A lysine near the start of a helix marks the chosen site on the target, a bacterial transcription regulator PadR N-terminal domain-containing protein. Around it lie a glycine-containing turn, exposed strands and the hydrophobic N-terminus. The binder is a nanobody. Every structure here is computed, and every binding outcome is judged from those models rather than measured.

Target sequence: MIIDSFKNLTESMFYVLMAFYEKETFGTEIVEFITRVSNGRVPMGPGTLYTILSKFEEGGLIIEIAVEGRKRTYQITQKGRDVFDEEIRRLDEVLETAHSLKKRVDDHKV

Starting nanobody: QVQLQESGGGLVQAGGSLRLSCAASGSSVVGNIATWYRQAPGKQREWVATMDDLGALFYASSVEGRFTLSRDNAKNTVYLQMNSLKPEDTAVYYCNLIANFRRYWGQGTQVTVSS

Folding the sequences together gives this model.
């Protein structure tokens, strides 16, 4: 069950959570991951990343598992995995709706 | 209303042991995330140990091997067993629970380790 705060992820939030879905990781590694998988399309500034990490930690989507100096390593929780899976399901439904509308309109064009 | 009540703090000599308790009401500790933090006067709050929502246990390096998390599901309580205590472990210890994507805090319990 997902509360309103995490029902609709921003694109940046979705990519950050995707990075954690792959493995436990930390700040600079997340930026490298997002740049790679989005072909540089999704910008990720340090301030934005910090805000997202703080929000995910406060909500329990990620937990801190190690601290070495300034490097904080986080791991996704089961709650975080559930949020990610629900976002995929939501996006699938949006695309299905868009495709169905487009097909109906295109087929009706006379 | 989620409420947390910590107990088990006190004064102990170096090398001694204490067991802290965090009793929860209004939400289960099972399937949720429980964390202990500590804060000494004039210092930043420090992460101590976490039991995640699948029951996996994680410890800060400063306490690993000396502190043990456990849980009693029937009592809805999380425990922190603290062994081989050092003066550096002196702090107010806070229990934290994340349930329904919201974070809840206890009021803290004082642990004082004398040399």
């Amino acid at each position: 069950m997902i509360i309103d705060s995490f029902k609709n992820l921003t694109e940046s939030m979705f990519y950050v959570l995707m990075a954690f879905y792959e493995k436990e990781t930390f700040g600079t590694e997340i930026v490298e991951f997002i740049t790679r998988v989005s072909n540089g399309r999704v910008p990720m500034g340090p301030g934005t990343l910090y805000t997202i990490l703080s929000k995910f930690e406060e909500g329990g989507l990620i937990i801190e598992i190690a601290v070495e100096g300034r490097k904080r390593t986080y791991q996704i929780t089961q709650k975080g995995r559930d949020v990610f899976d629900e976002e995929i399901r939501r996006l699938d439904e949006v695309l299905e709706t868009a495709h169905s509308l487009k097909k109906r309109v295109d087929d009706h064009k006379v | 209303q989620v409420q947390l009540q910590e107990s088990g703090g006190g004064l102990v000599q170096a090398g001694g042991s204490l067991r802290l308790s965090c009793a929860a009401s209004g939400s289960s500790v099972v399937g949720n995330i429980a964390t202990w933090y500590r804060q000494a006067p004039g210092k930043q709050r420090e992460w101590v140990a976490t039991m995640d929502d699948l029951g996996a246990l994680f410890y800060a390096s400063s306490v690993e091997g000396r502190f043990t998390l456990s849980r009693d599901n029937a009592k809805n309580t999380v425990y922190l067993q603290m062994n081989s205590l050092k003066p550096e472990d002196t702090a107010v210890y806070y229990c934290n629970l994340i349930a329904n994507f919201r974070r809840y805090w206890g009021q803290g319990t004082q642990v004082t380790v004398s040399s």

Numbering is sequential along each chain and follows no antibody scheme. Each round alters the template, the best nanobody so far. Initially, CDR1 hydrogen-bonds to target Lys79, CDR2 lies against the strands and the helix start, and CDR3 reaches the turn and N-terminus.

Round 1 combines L54G in CDR2 with R103K in CDR3. Leu54 rests on target Gln78, while Arg103 forms a salt bridge with target Glu58 and hydrogen-bonds to the Glu57 backbone. The pair is predicted to be severely damaging and is discarded. No reliable complex emerges. Glycine removes a packing surface and lysine lacks arginine's broad hydrogen-bonding group, but their effects cannot be separated.

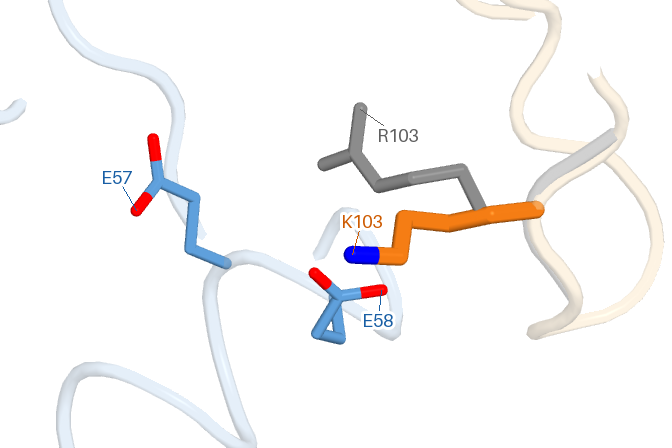
R103K overlaid on the template's pose near Glu57 and Glu58, with the old side chain gray, the new one orange and target residues blue. Each close-up shows one of several predicted models, with close polar atoms joined by dashes; some don't hold up in repeat predictions, and the text doesn't count them.

Round 2 introduces F101Y in CDR3, where phenylalanine sits against target Ile2, Ile3, Phe6, Leu61 and Val83. This is expected to enhance affinity and enters the template. Tyrosine keeps those partners and adds Met1 and Lys79, while binder Asp53 trades packing on Lys79 for a salt bridge. The hydroxyl probably extends the ring's reach without sacrificing its hydrophobic fit.

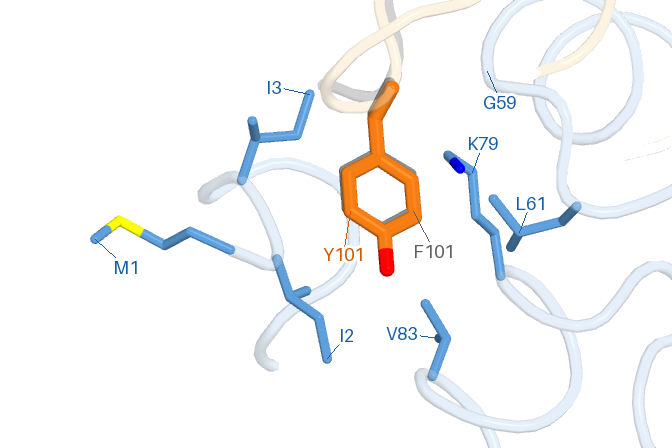
F101Y with target Met1, Ile2, Ile3, Gly59, Leu61, Lys79 and Val83.

Round 3 tests I33L in CDR1, replacing a side chain lodged against target Gly60, Ile63 and Thr77. A large reduction in affinity is expected, so Ile33 stays. The variant cannot be placed with confidence. Since the two residues are isomers, the position of the branch may matter more than hydrophobicity.

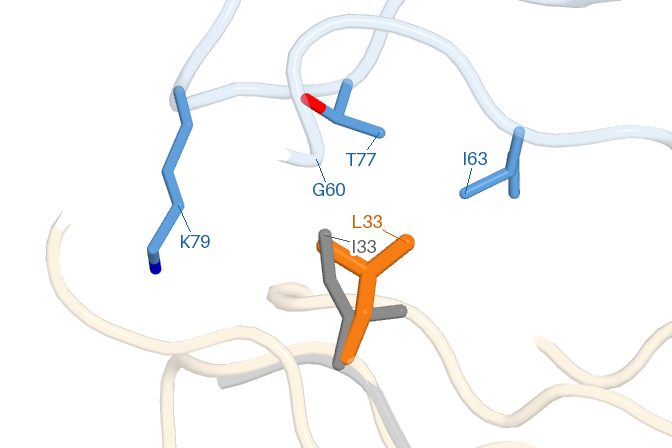
I33L overlaid on the template's pose near target Gly60, Ile63, Thr77 and Lys79.

In round 4, D52V replaces a CDR2 aspartate that only grazes target Ile63 and Gln75. It is predicted to be highly damaging and is dropped. No dependable binding mode remains, which such faint contacts do not explain; aspartate may help shape its own loop.

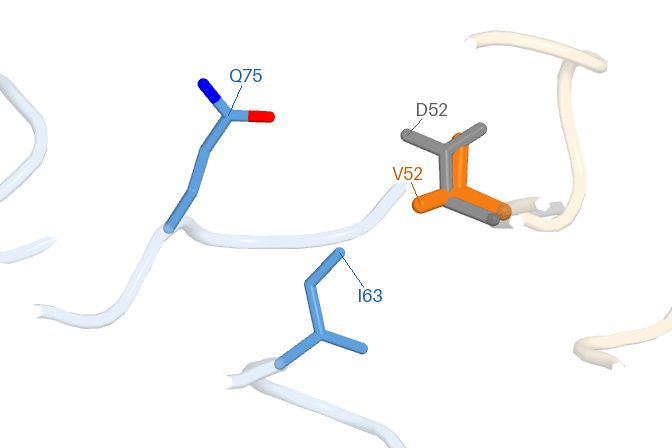
D52V with target Ile63 and Gln75.

Round 5 makes I98V, at a CDR3 residue lying against target Gly60. The substitution is predicted to be advantageous and is carried forward. Valine meets the same glycine, so the contacts offer no clear explanation, although a shorter side chain may fit more easily against the turn.

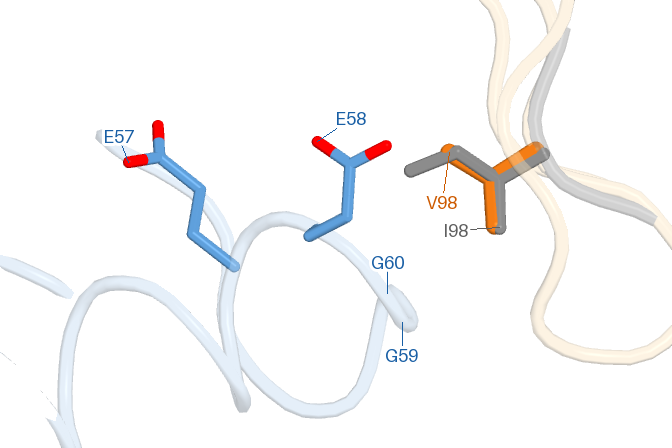
I98V with target Glu57, Glu58, Gly59 and Gly60.

Round 6 pairs T50I and A56K in CDR2. Thr50 packs against target Ile63, and Ala56 has no consistent partner. Together they are expected to enhance affinity, and both join the template. Ile50 only brushes target Ile63 and Glu64, Lys56 skims Gln75, and the binder's framework Trp47 gains a hydrogen bond to Glu64. The benefit may be indirect and cannot be assigned to either substitution.

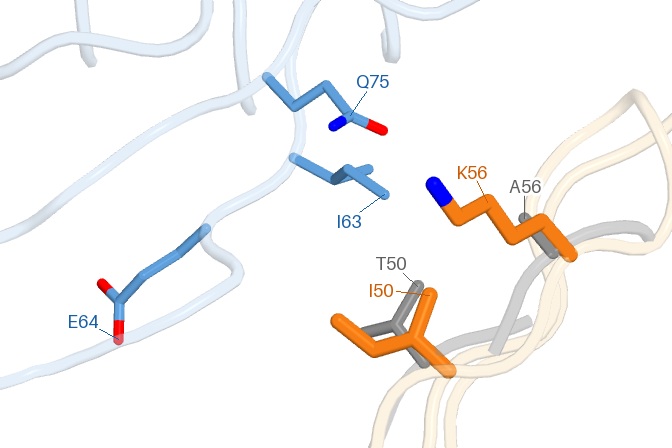
T50I and A56K with target Ile63, Glu64 and Gln75.

Round 7 applies R103L to the arginine that engages target Glu58 and the Glu57 backbone. The predicted damage is severe, and the template is unchanged. Modelling finds no convincing complex, plausibly because leucine offers this acidic helix end neither charge nor a side-chain hydrogen-bond donor.

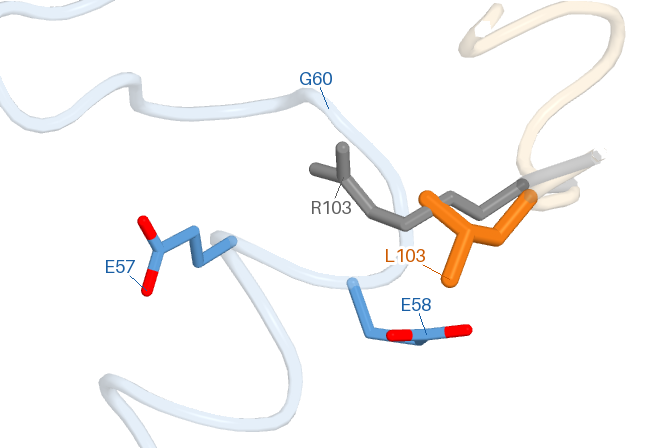
R103L overlaid on the template's pose near target Glu57, Glu58 and Gly60.

Round 8 examines Y101V, replacing the ring that spans the target's N-terminal residues, Leu61, Lys79 and Val83. Affinity is expected to fall, and tyrosine is retained. Valine touches target Ile3, Phe6, Gly59 and Lys79 but loses Met1, Ile2, Leu61 and Val83. Binder Gly31 and Asn32 also lose their hydrogen bonds to Lys79, suggesting that filling this patch helps seat CDR1.

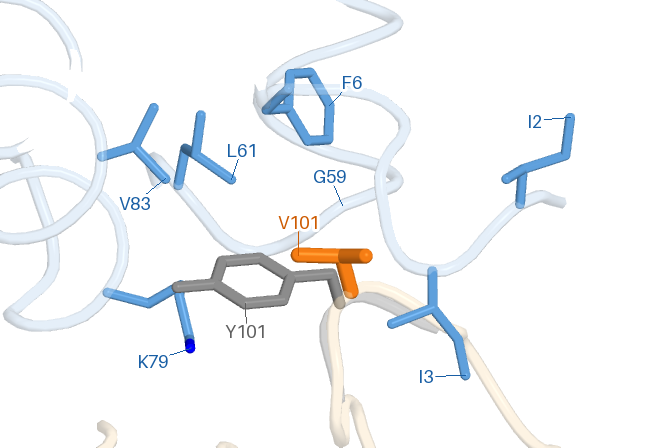
Y101V with target Ile2, Ile3, Phe6, Gly59, Leu61, Lys79 and Val83.

Round 9 introduces V98L. In the current template, valine makes only glancing contact with target Glu58, Gly59, Gly60 and Lys79. The substitution is predicted to be damaging and is not kept. Leucine lies more firmly against both glycines, but that extra bulk may hold the loop away from its preferred position.

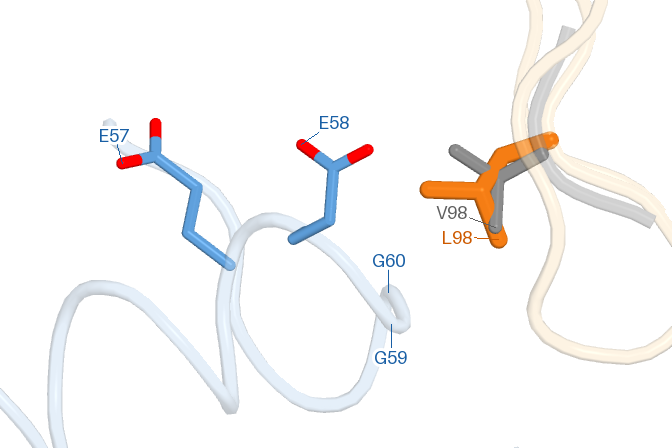
V98L with target Glu57, Glu58, Gly59 and Gly60.

In round 10, I50Y replaces the isoleucine that lightly touches target Ile63 and Glu64. It is expected to reduce affinity sharply, so Ile50 remains. Tyrosine packs against Ile63 and hydrogen-bonds to the Glu64 backbone, but binder Ile33 and Phe58 lose Ile63, and Trp47 loses target Ile65. The ring appears to win its contacts by displacing its neighbors.

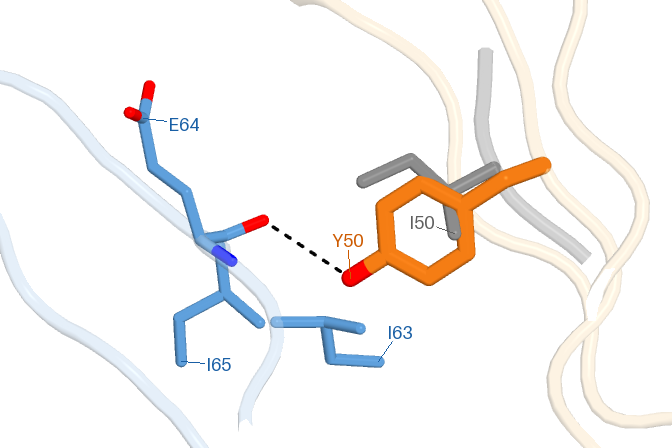
I50Y with target Ile63, Glu64 and Ile65.

Round 11 combines D53L and Y101L. Asp53 in CDR2 sits against target Thr77 and Gln78 and hydrogen-bonds to the backbone of Gln78 and Lys79; Tyr101 covers the N-terminal hydrophobic patch. The combination is predicted to be severely damaging and is set aside. It yields no credible pose, and either the lost hydrogen bonds or the lost ring could be responsible.

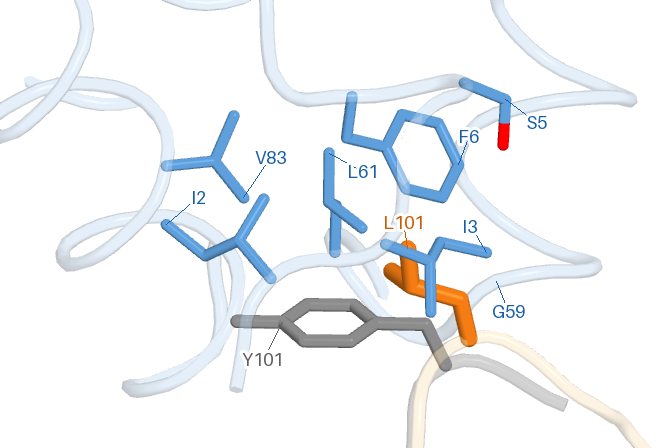
Y101L overlaid on the template's pose near target Ile2, Ile3, Ser5, Phe6, Gly59, Leu61 and Val83.

Round 12 makes D53Y alone, at the aspartate bonded to the backbone of target Gln78 and Lys79. A large loss of affinity is expected, and Asp53 stays. The complex is no longer modelled reliably. A helix start exposes backbone NH groups that a compact carboxylate can cap, a role a bulky ring is unlikely to fill.

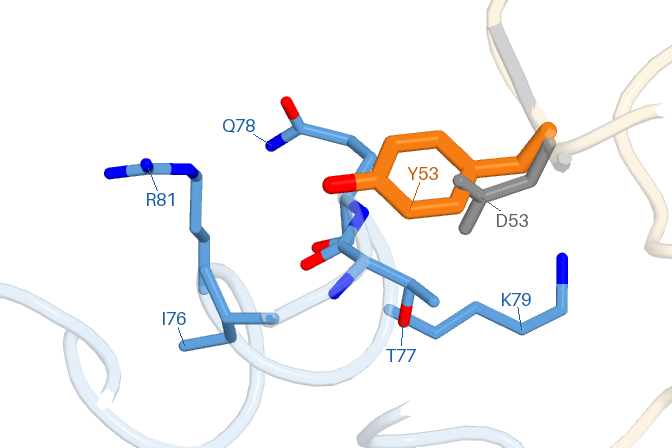
D53Y overlaid on the template's pose near target Ile76, Thr77, Gln78, Lys79 and Arg81.

Round 13 tries D53S at the same backbone contact. Serine is predicted to be highly damaging and is not adopted. Again no trustworthy pose results. Being small and polar is apparently insufficient, which points to the charge and geometry of the carboxylate.

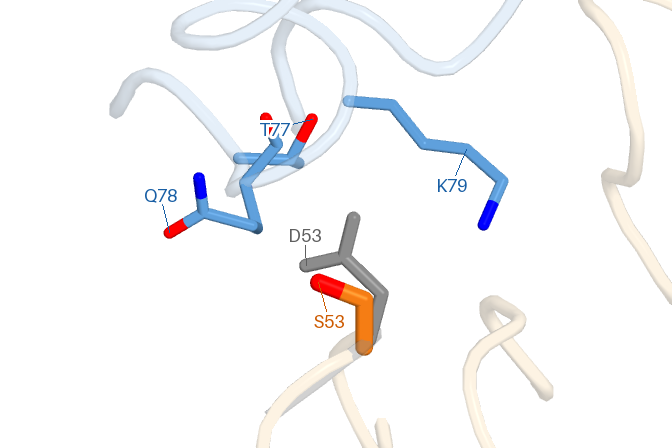
D53S overlaid on the template's pose near target Thr77, Gln78 and Lys79.

Round 14 couples D52Q with F58V in CDR2. Asp52 grazes target Ile63 and Gln75, while Phe58 covers Ile63, Ile65 and Gln75. The pair is expected to reduce affinity greatly, and neither is kept. Gln52 packs against Ile63 and hydrogen-bonds to Gln75, but Val58 retains only Ile65. Lost aromatic coverage, a disturbed loop or both could outweigh the new bond.

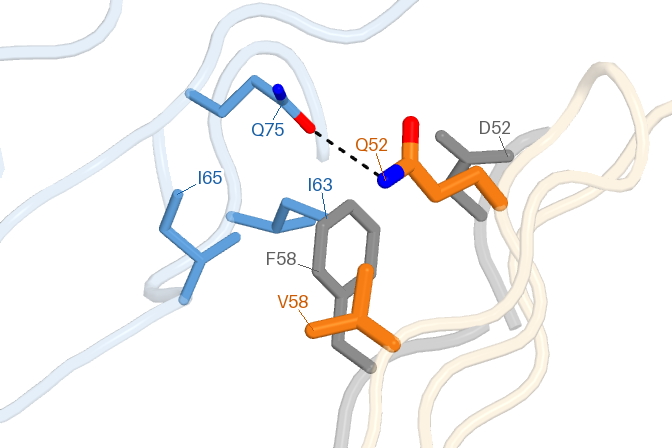
D52Q and F58V with target Ile63, Ile65 and Gln75.

Round 15 places V98R at the valine skimming the target's glycine turn. The predicted effect is damaging, leaving Val98 in the template. Arg98 rests on target Gly60 and hydrogen-bonds to the Glu57 backbone, while binder Arg103 loses both its own bond there and its salt bridge to Glu58. The long newcomer seems to compete with an established contact.

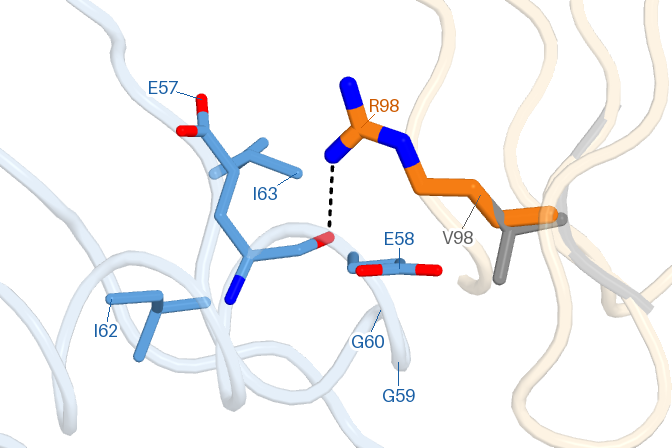
V98R with target Glu57, Glu58, Gly59, Gly60, Ile62 and Ile63.

Round 16 combines L54Y and F58S. Leu54 touches target Gln78, and Phe58 lies across Ile63, Ile65 and Gln75. Reduced affinity is expected, so the template stands. Tyr54 packs against target Thr77 and Gln78 and hydrogen-bonds to Gln78 and Arg81, and binder Tyr101 gains a bond to the Lys79 backbone. Ser58, however, keeps only Ile65. Losing the ring may cost more than these bonds return, though neither substitution is tested alone.

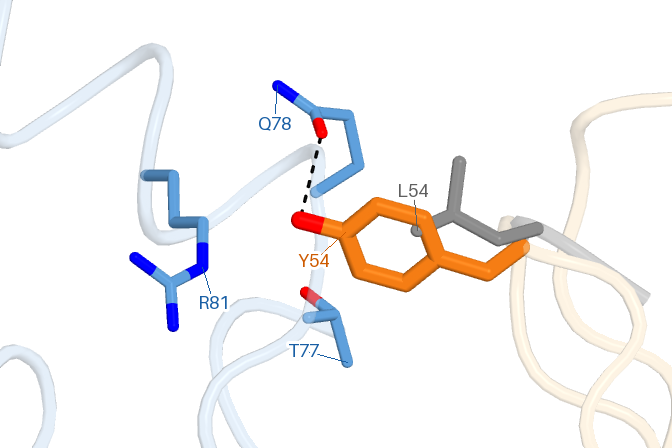
L54Y with target Thr77, Gln78 and Arg81.

Round 17 introduces R103H at the arginine paired with target Glu58 and the Glu57 backbone. It is predicted to be damaging, and arginine is retained. Histidine packs against Glu58 and hydrogen-bonds to the backbone of both glutamates, and binder Tyr101 picks up target Gly59. The salt bridge is absent, suggesting that a mostly neutral donor replaces arginine only in part.

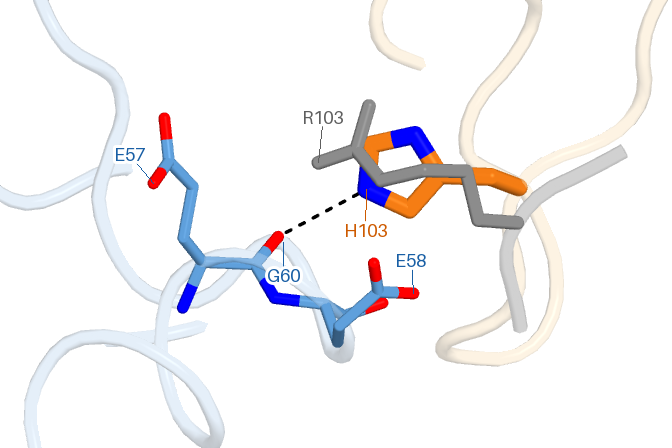
R103H with target Glu57, Glu58 and Gly60.

The best design is the template reached in round 6, carrying T50I, A56K, I98V and F101Y. Its interface is modelled with confidence, and its predicted binding is far better than that of the starting nanobody.

Final nanobody: QVQLQESGGGLVQAGGSLRLSCAASGSSVVGNIATWYRQAPGKQREWVAIMDDLGKLFYASSVEGRFTLSRDNAKNTVYLQMNSLKPEDTAVYYCNLVANYRRYWGQGTQVTVSS

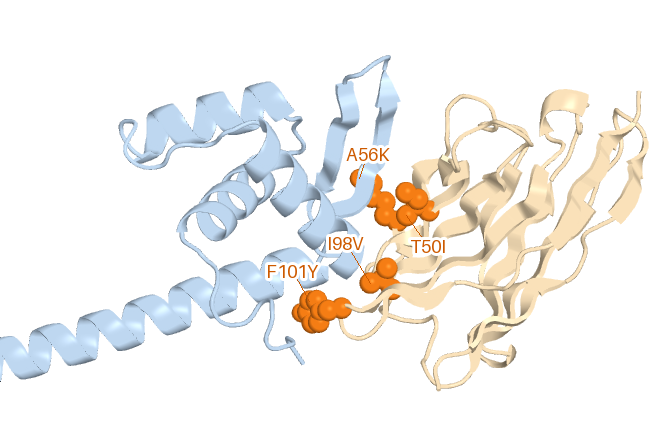
The final complex, with the target pale blue, the binder pale orange and side chains that differ from the start as orange spheres.

For this target, the predictions favor two charged binder anchors: Asp53 at the backbone of target Gln78 and Lys79, and Arg103 at target Glu57 and Glu58. They favor an aromatic residue at binder position 101, preferably tyrosine, on the N-terminal hydrophobic patch, and isoleucine at 33 against target Gly60, Ile63 and Thr77. Binder Trp47 and Phe58 cover the strand, Leu54 rests on target Gln78, and Gly31 and Asn32 hold target Lys79, although none of these is varied alone. Compact valine is preferred at binder position 98, aspartate is best left at 52, and Ile50 and Lys56 are supported as a pair. The models argue against replacing either anchor, shrinking the aromatic contacts, or adding bulk at 50 or 98, where new contacts can come at the expense of existing ones.